# Reading a Binder Interface Edit by Edit: A Minibinder for dUTP Diphosphatase

The target is a dUTP diphosphatase from Bacillota, an enzyme that breaks down dUTP and so helps keep uracil out of DNA.

Target sequence: MQLKIKRLTQTAKLPERAFPTEAGLDVFTDEEIMIESNQTVAISTGIALEIPDGYYGRLKGRSGLTLKSPLRVLEGTIDSSYRGEVKVMAEVKKDCTYHVPKGAKIAQLIIQPLPYFEVVEVDELSQTDRGENGFGSTGV

Starting binder, a 68-residue minibinder: QELVVRLGNRRVYLDPDKNQLMLIWEGPKMTPEERALYLRAAAAMRRGDKAEALRLIEEFAAVVEANQ

Modelled complex:
């Protein structure tokens, strides 16, 4: 299976795995930007994707960068039919500013299977041992 | 990356392999003068003018400290 990637600019960097066992591909900016509090920005990557049918893309933050900086990447989804520029939505923590240099590694891309199903309303659900018990089902 | 300025929770890092500065700023919004000095330093670094970039970063740091 191939992930086809088109560079939309001469300076765009292709997504890559630092290690073969990583779940995500590193995603790089194709712009320099100063991000201030109280704004959400869409950061250019200079790439477009052809995600295979039956899959979708997730953009998410990198844990190391989240720990070490005020940068907060908002999770995004990329449909298999989307051919536009991939953009990384991001904010910074309250009362912070973060300068993102061009070519910075700011996010990761994870390609995941997309299950297809028909949505059907029913009156009853099947019984399980877990039932209605979930995390936070009774509050804190 | 190398830390080149620390003034409390305000940090500037240098990546010499990529000729890039990075800024992490926590606290009150930068003044127009502070912002302009940093952006000029970042531009100088992108041109490869490290000496000018570091001179501007020293001026930036002095202005930040004076505004505290």
């Amino acid at each position: 299976m191939q992930l086809k990637i088109k560079r939309l600019t001469q300076t765009a960097k292709l997504p890559e795995r630092a290690f073969p066992t990583e779940a995500g591909l590193d995603v790089f900016t194709d712009e320099e930007i100063m991000i201030e509090s109280n704004q959400t920005v869409a950061i250019s990557t200079g790439i477009a994707l052809e995600i295979p049918d039956g899959y979708y893309g997730r953009l998410k933050g990198r844990s190391g960068l989240t720990l070490k900086s005020p940068l907060r990447v908002l999770e995004g989804t990329i449909d298999s039919s989307y051919r536009g520029e991939v953009k990384v939505m991001a904010e910074v923590k309250k009362d912070c500013t973060y300068h993102v240099p061009k070519g910075a590694k700011i996010a990761q891309l994870i390609i995941q299977p997309l299950p297809y199903f028909e949505v059907v309303e029913v009156d009853e659900l099947s019984q399980t041992d877990r039932g209605e018990n979930g995390f936070g089902s009774t509050g804190v | 990356q190398e830390l080149v300025v620390r003034l409390g929770n305000r940090r500037v890092y240098l990546d010499p392999d990529k000729n890039q500065l990075m800024l992490i700023w926590e606290g009150p919004k930068m003044t127009p003068e502070e912002r302009a000095l940093y952006l000029r330093a970042a531009a100088a670094m992108r041109r490869g003018d490290k000496a000018e970039a570091l001179r501007l970063i020293e001026e930036f740091a002095a202005v930040v400290e004076a505004n505290q």

## The site

Nobody has made or tested any binder described here; the structures and the effects on binding are all computed predictions.

In the starting model, the binder lays its third strand along the target strand that holds Thr97, Tyr98 and His99. Binder residues Leu21, Leu23 and Trp25 make backbone hydrogen bonds there. Between them, Met22 packs on target Tyr98 and Pro101, and Ile24 on Ser69, Pro70 and Tyr98. Gln20, at the start of the strand, packs on Pro101 and hydrogen-bonds to the backbone of Lys102.

Loops flank the strand. On one side, binder Lys18 lies close to target Lys13. On the other, Glu26 packs on Cys96, Gly27 bonds to Asp95 through its backbone, and Lys29 forms a salt bridge with Glu36.

Helix 1 of the binder covers target Met34 with Arg35, Tyr38 and Leu39. Arg35 also pairs with Glu36, Tyr38 hydrogen-bonds to His99, and Arg46 pairs with Glu32.

Each step below edits the template, meaning the best design so far. Try to guess each answer before reading on.

## Q20V + I24F + E26N + Y38V

Rate Q20V + I24F + E26N + Y38V as a modification to the binder's binding.

Harmful, most likely, and by a wide margin, so the template stays as it is. The edits touch strand 3, the loop after it and helix 1. Before them, Gln20 and Tyr38 both hydrogen-bond to the target, while Ile24 and Glu26 pack against it. Afterward the model gives no placement reliable enough to read contacts from. One likely factor is that valine, being nonpolar, cannot replace the side-chain hydrogen bonds of Gln20 or Tyr38. The four edits arrive together, so none can be singled out.

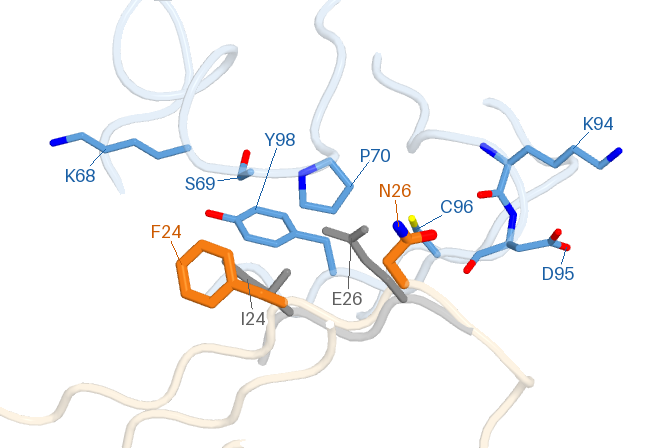
Close-up of I24F and E26N laid onto the earlier design's pose, with the old side chains in gray, the new ones in orange and target residues including Ser69, Pro70, Cys96 and Tyr98 in blue. Each close-up shows one of several predicted models, with close polar atoms joined by dashes; the text follows the consensus of the predictions, so the two can differ.

## L23R + I24V

True or false: L23R + I24V makes the binder a weaker binder of the target.

True; it is predicted to become much weaker, and the template is kept. Both residues sit mid-strand. Leu23 packs on target Met34 and pairs backbone to backbone with His99, while Ile24 covers Ser69, Pro70 and Tyr98. The edited complex has no dependable pose. Arginine's charge probably suits the nonpolar spot beside Met34 poorly, though the smaller Val24 may share the blame.

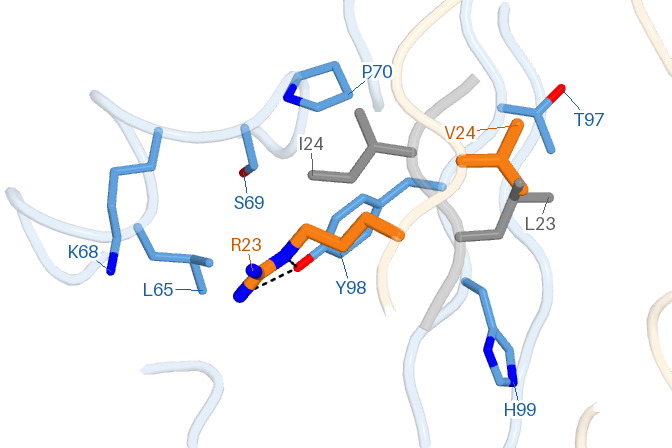
Close-up of L23R and I24V, with target residues including Ser69, Pro70, Thr97, Tyr98 and His99.

## L23F + A42N

Is L23F + A42N a neutral change as far as binding goes?

No, it's detrimental, with a large predicted loss. The template does not change. Leu23 starts with the contacts just described; Ala42, on helix 1, only grazes target Glu32 and His99. With both edits, the modelled binder has no trustworthy position on the target. Phenylalanine is still nonpolar but bulkier than leucine, so size may be the problem at 23. The pairing with A42N leaves that unproven.

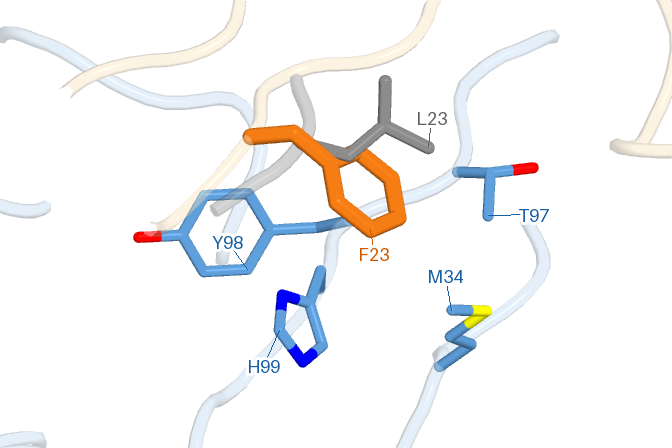
Close-up of L23F, with target residues Met34, Thr97, Tyr98 and His99.

## E65R

Rate E65R as a modification to the binder's binding.

Neutral, most likely. The template is retained. Residue 65 is on helix 2, away from the interface, and neither the glutamate nor the arginine makes a lasting contact with the target. Even a full reversal of charge appears to matter little here, presumably because nothing on the target is near enough to feel it.

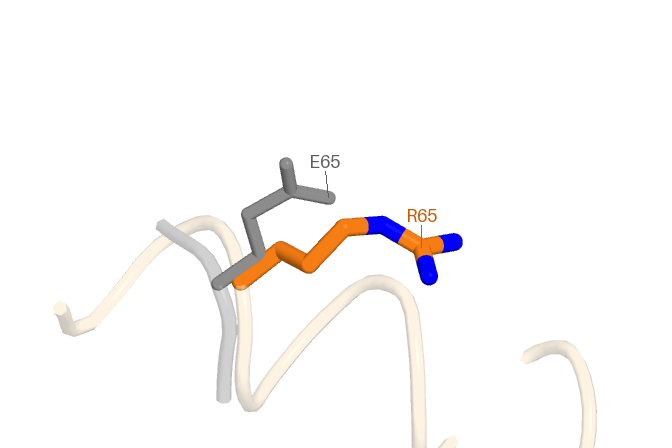
Close-up of E65R, where no target residue is close enough to be drawn.

## L21H + L23M

True or false: L21H + L23M makes the binder a weaker binder of the target.

True, it most likely becomes far weaker, and the edits are dropped. Leu21 hydrogen-bonds to target His99 through its backbone, and Leu23 uses both its backbone and its side chain. No reliable pose survives the edits. The contacts don't explain this well: a backbone bond does not depend directly on the side chain, and methionine is nonpolar like leucine. Which edit does the damage is unknown.

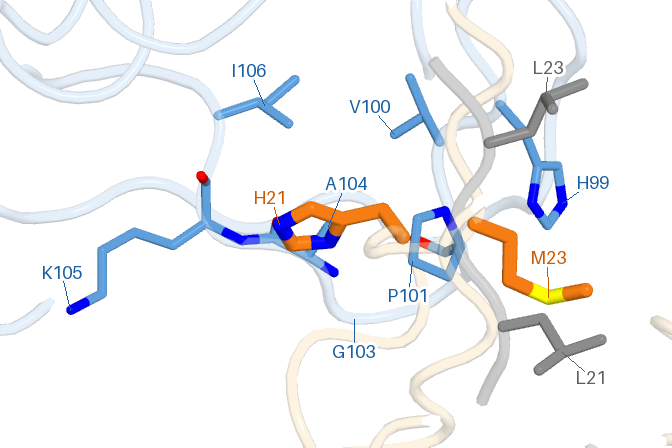
Close-up of L21H and L23M laid onto the earlier design's pose, with target residues including His99, Val100, Pro101 and Gly103.

## K18L + K29Y

Is K18L + K29Y a neutral change as far as binding goes?

No, it's beneficial, and the predicted gain is large. Both edits carry forward into a new template. In the loop before strand 3, Lys18 had faced the like charge of target Lys13; Leu18 packs on Gly103 and Ala104 instead. In the loop after the strand, Tyr29 trades the salt bridge with Glu36 for a hydrogen bond to Ser37. Some contacts disappear: Gln20's hydrogen bond to the Lys102 backbone, Leu21's backbone bond to His99, and Leu23's packing on Met34. Relief from the lysine-lysine repulsion is a plausible reason for the gain, but this step alone cannot separate the two edits.

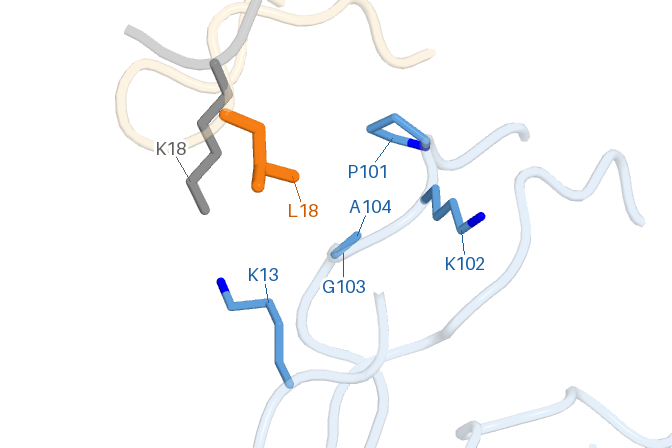
Close-up of K18L, with target residues Lys13, Pro101, Lys102, Gly103 and Ala104.

## L23N + Y38E

Rate L23N + Y38E as a modification to the binder's binding.

Harmful, most likely, and severely so. The template stands. Leu23 still pairs with the His99 backbone, and Tyr38, on helix 1, packs on target Met34 and His99 while hydrogen-bonding to His99. After the edits, the binder cannot be placed with confidence. Glutamate lacks tyrosine's aromatic ring and adds a charge near nonpolar Met34, which likely hurts, but L23N may contribute too.

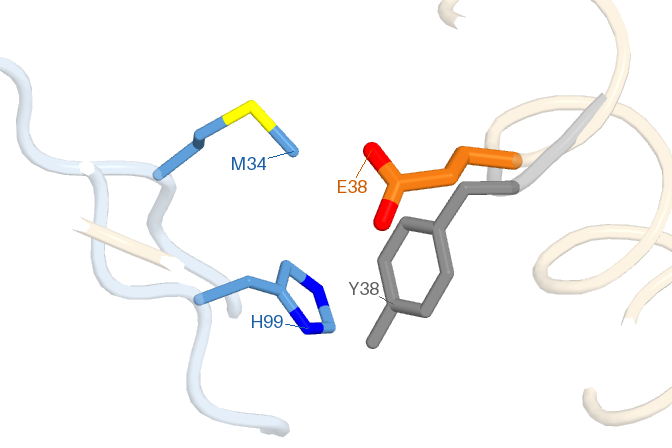
Close-up of Y38E laid onto the earlier design's pose, with target residues Met34 and His99.

## Y29K

True or false: Y29K makes the binder a weaker binder of the target.

False; it is predicted to become a stronger binder, by a clear margin. Lys29 joins the template. This edit undoes K29Y, exchanging the hydrogen bond to Ser37 for the original salt bridge with Glu36. Opposite charges probably make lysine the better partner. The step also clears up an earlier question: the template now differs from the starting design only by K18L, so the overall predicted gain so far belongs to Leu18.

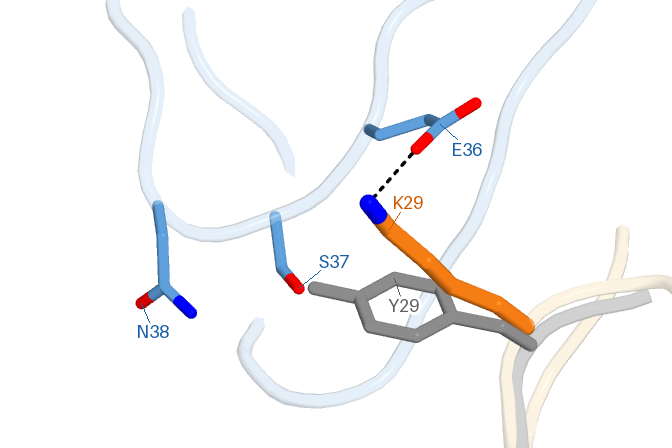
Close-up of Y29K, with target residues Glu36, Ser37 and Asn38.

## E26W + R46Y

Is E26W + R46Y a neutral change as far as binding goes?

No, it's detrimental, with a large expected loss, so neither edit is kept. In the loop after strand 3, Trp26 reaches more of the target than Glu26 did, packing on Ser69, Pro70 and Lys93 as well as Cys96. Leu18 also gains packing on Pro101. On helix 1, however, Arg46 gives up its salt bridge with Glu32, and Tyr46 finds no lasting contact. That lost charge pairing may outweigh the added packing.

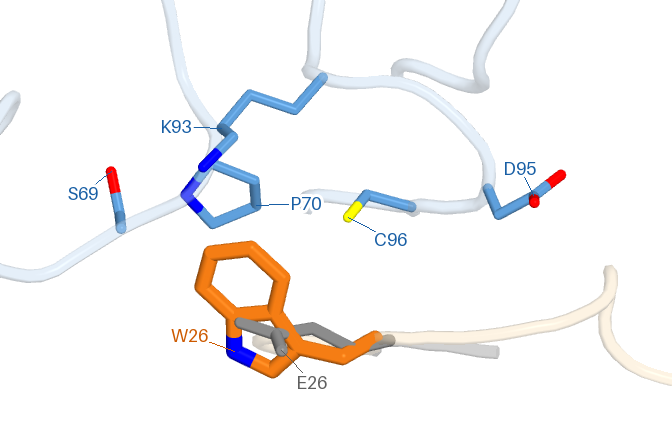
Close-up of E26W, with target residues Ser69, Pro70, Lys93, Asp95 and Cys96.

## E26W

Rate E26W as a modification to the binder's binding.

Harmful, most likely, though the predicted loss is plain rather than large. Glu26 stays in the template. On its own, Trp26 packs on the same four target residues as in the previous step, where Glu26 touches only Cys96. The contacts therefore look richer while the prediction gets worse, and they don't explain why.

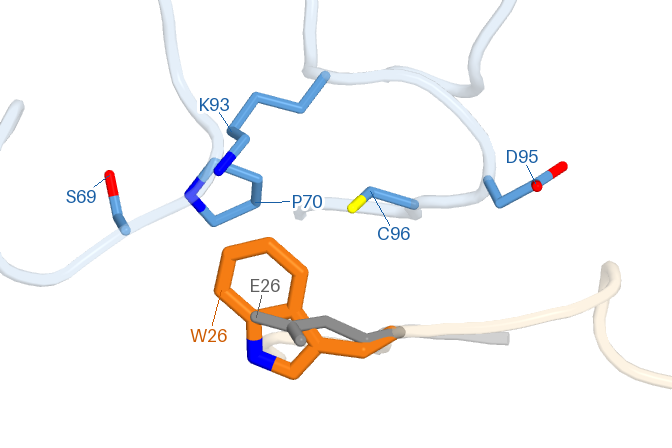
Close-up of E26W as a single edit, with target residues Ser69, Pro70, Lys93, Asp95 and Cys96.

## A42L

True or false: A42L makes the binder a weaker binder of the target.

True, it becomes much weaker, according to the model. Ala42 remains. The larger Leu42 packs on target His99, which alanine scarcely reaches, and Leu18 and Met22 pick up packing on Pro101 and Val100. In exchange, Met30 and Leu39 lose their packing on Met34. A bulkier side chain on helix 1 may be displacing those neighbors.

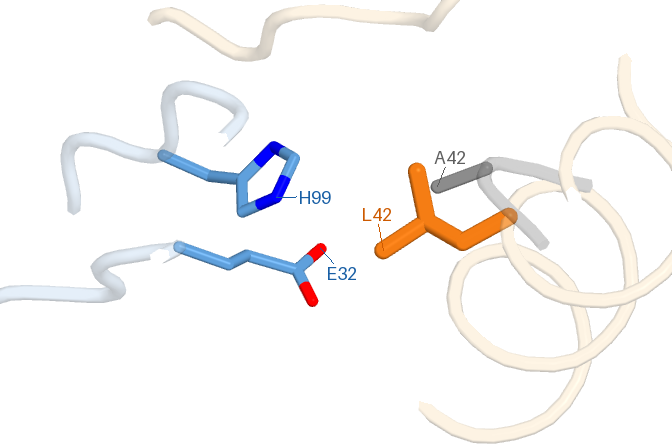
Close-up of A42L, with target residues Glu32 and His99.

## R46M

Is R46M a neutral change as far as binding goes?

No, it's detrimental, and the predicted drop is large. Arg46 stays in the template. Its salt bridge with target Glu32 is lost, and Met46 makes only glancing contact with that residue. Leu23 regains its packing on Met34, evidently without making up the difference. The likely reason is simple: methionine has no charge to offer a glutamate.

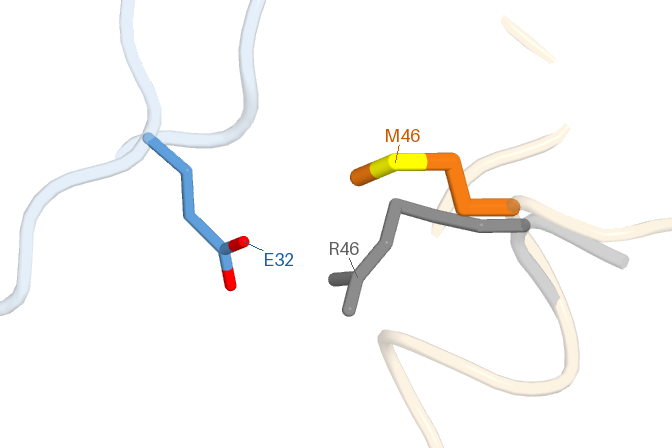
Close-up of R46M, with target residue Glu32.

## Q20H + L23N

Rate Q20H + L23N as a modification to the binder's binding.

Harmful, most likely, by a large margin; the template holds. Gln20 packs on target Pro101 and Leu23 pairs with the His99 backbone. With both edited, no pose can be relied on. Asparagine puts a polar side chain where leucine was nonpolar, a probable cost on this strand, but Q20H confounds the reading.

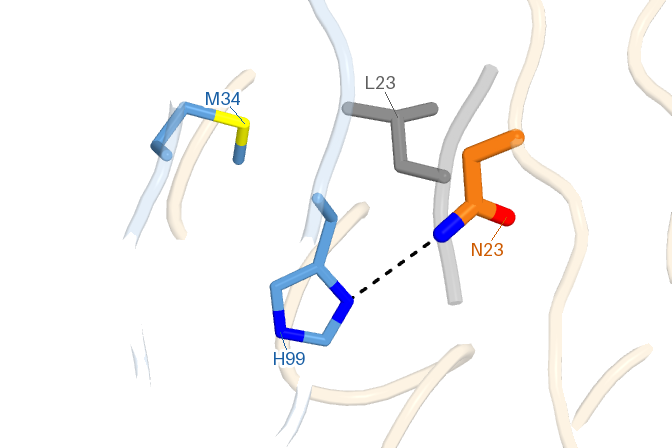
Close-up of L23N, with target residues Met34 and His99.

## N9R + E26W + A42L + R46Y

True or false: N9R + E26W + A42L + R46Y makes the binder a weaker binder of the target.

False; it is predicted to become clearly stronger, and all four edits enter the template. Trp26 packs on Ser69 and Pro70, and Leu42 on His99. Tyr46 now packs on Glu32 and hydrogen-bonds to it, and Arg9, in a loop, just reaches Leu67. Elsewhere, Leu18 gains Pro101, Met22 gains Val100 and Leu23 gains Thr97. The costs are Ile24's packing on Pro70, Gly27's backbone bond with Asp95 and Lys29's salt bridge with Glu36.

E26W and A42L each look harmful alone, as does E26W + R46Y, so the benefit seems to depend on the combination. Tyr46's new hold on Glu32 may help, since it was missing when Tyr46 came with Trp26 only.

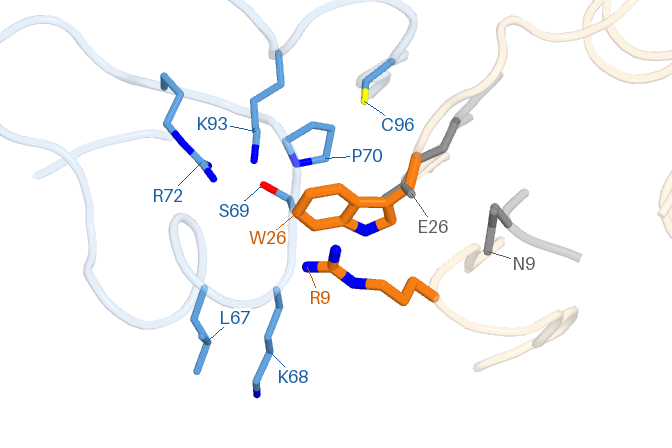
Close-up of E26W and N9R, with target residues including Leu67, Ser69, Pro70, Lys93 and Cys96.

## R35Y + L42F

Is R35Y + L42F a neutral change as far as binding goes?

No, it's detrimental, with a large predicted loss, and the template is unchanged. Both positions are on helix 1. Arg35 packs on target Glu36 and forms a salt bridge with it; Leu42 packs on His99. The edited binder has no believable pose. Tyrosine cannot supply arginine's positive charge, a likely part of the trouble, though L42F is not cleared.

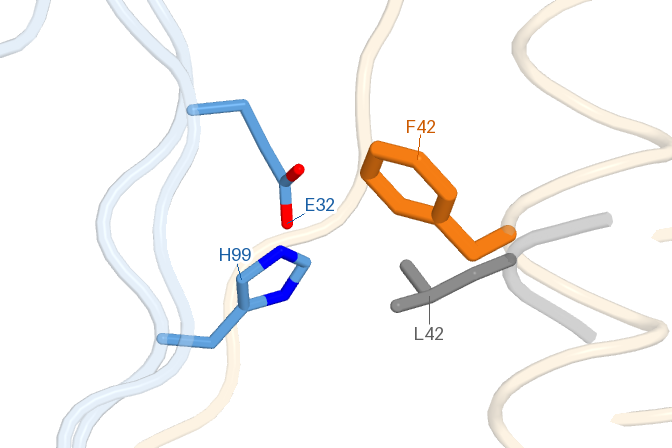
Close-up of L42F, with target residues Glu32 and His99.

## L18S + L21T + W26S + Y38L

Rate L18S + L21T + W26S + Y38L as a modification to the binder's binding.

Harmful, most likely, and heavily. None of the edits is kept. The template has Leu18 on Pro101, Gly103 and Ala104, Leu21 bonded to His99 by its backbone, Trp26 on Ser69 and Pro70, and Tyr38 on Met34 and His99. All of this becomes unreadable once the pose loses its certainty. Serine is small and polar, so it probably gives up much of the packing at 18 and 26, but the four effects cannot be separated.

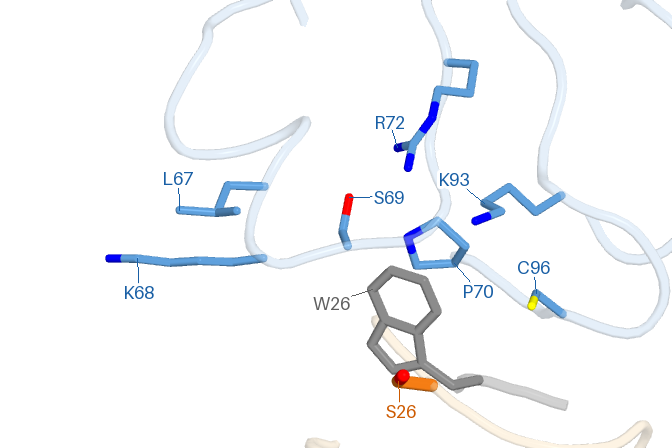
Close-up of W26S laid onto the earlier design's pose, with target residues including Leu67, Ser69, Pro70, Lys93 and Cys96.

## L21H + L23W

True or false: L21H + L23W makes the binder a weaker binder of the target.

True; a much weaker binder is expected, and the template stays. Leu21 and Leu23 both bond to target His99 through their backbones, and Leu23 also packs on Thr97. After the edits, the model cannot settle on an arrangement. Tryptophan is far larger than leucine and may simply not fit at 23, although His21 could also be responsible.

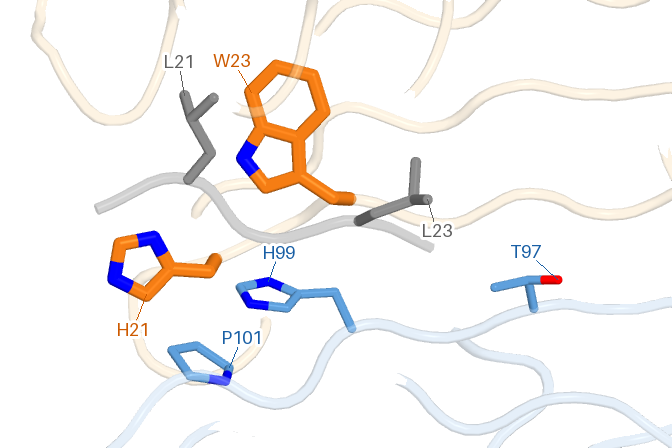
Close-up of L23W and L21H, with target residues Thr97, His99 and Pro101.

## Q20R + M22K + R35V + L39F

Is Q20R + M22K + R35V + L39F a neutral change as far as binding goes?

No, it's detrimental, and the computed loss is large; the template is untouched. Gln20 packs on Pro101, Met22 on Val100 and Pro101, and Leu39 on Met34, while Arg35 pairs with Glu36. The new version yields no firm pose. Charged lysine is probably a poor match for the nonpolar patch under Met22, and valine cannot pair with Glu36. The share of each edit stays open.

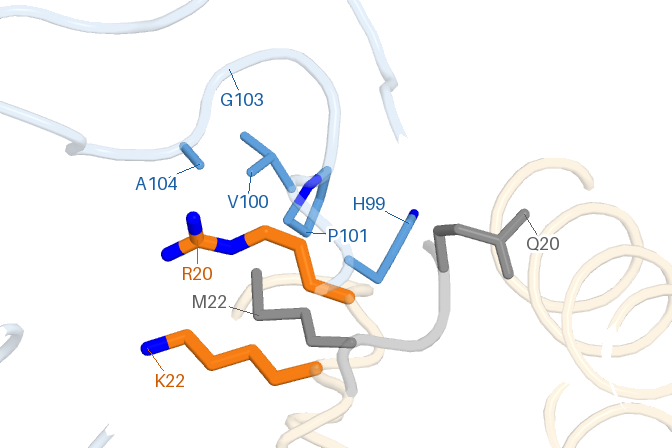
Close-up of M22K and Q20R, with target residues including His99, Val100, Pro101 and Gly103.

## Q20M

Rate Q20M as a modification to the binder's binding.

Harmful, most likely, with a plain rather than large loss. Gln20 is kept. Here the position is tested alone: Met20 hardly meets target Pro101, on which Gln20 packs, and neighboring Leu18 loses its packing on Pro101, Gly103 and Ala104. The loss at Leu18 may matter most, given how much that residue appears to contribute.

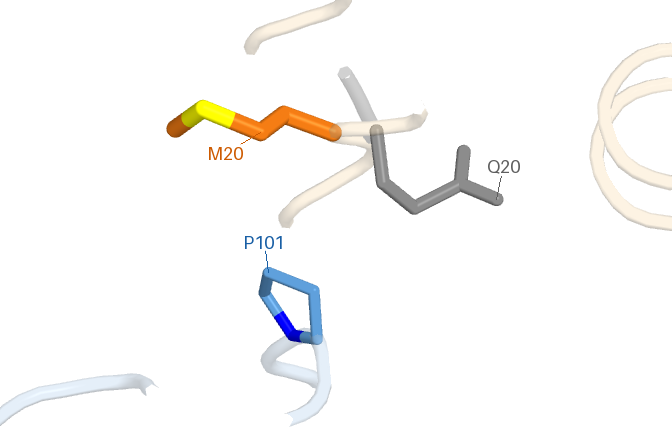
Close-up of Q20M, with target residue Pro101.

## The final design

The best design is the template from N9R + E26W + A42L + R46Y, which also carries K18L. It is predicted to bind far better than the starting design, and its modelled interface is confident. Lys29 now meets Asp95, through a backbone hydrogen bond and packing, instead of pairing with Glu36.

Final binder: QELVVRLGRRRVYLDPDLNQLMLIWWGPKMTPEERALYLRALAAMYRGDKAEALRLIEEFAAVVEANQ

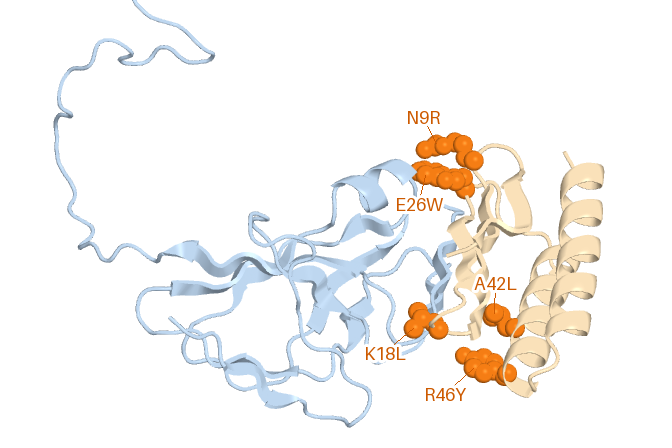
The whole final complex, with the target in pale blue, the binder in pale orange and the side chains that differ from the start as orange spheres.

## What this target wants from a binder

The predictions favor a nonpolar side chain at binder position 18, packed on target Pro101, Gly103 and Ala104. Leucine there is the best-supported gain, and a lysine facing Lys13 is the thing to avoid. Next door, glutamine is favored at 20: methionine alone is worse, and valine, histidine and arginine all fail in company with other edits.

Strand 3 carries the center of the interface along Thr97 to Pro101. The predictions favor leaving Leu21, Leu23 and Ile24 alone, and keeping a nonpolar residue at 22. At 23, polar, charged and larger replacements all accompany large losses. None of these four positions is tested by itself, so the caution is firm but the blame is not.

On helix 1, the favored choices are Tyr38, with its ring and its hydrogen bond to His99, Arg35 to pair with Glu36, and Leu39 against Met34. Their replacements also fail only in combinations. Position 46 needs a side chain that can engage Glu32. Arginine does so by charge, and tyrosine does so in the final set, while methionine alone loses much. At 29, lysine is favored over tyrosine in the one direct comparison.

Trp26, Leu42 and Tyr46 are best treated as a package, together with Arg9, whose own part is unknown. Trp26 and Leu42 each add contacts alone, yet each is predicted to weaken binding. More contact is not automatically better, and an edit that fails alone may still succeed in the right company. Position 65, far from the target, seems free to vary.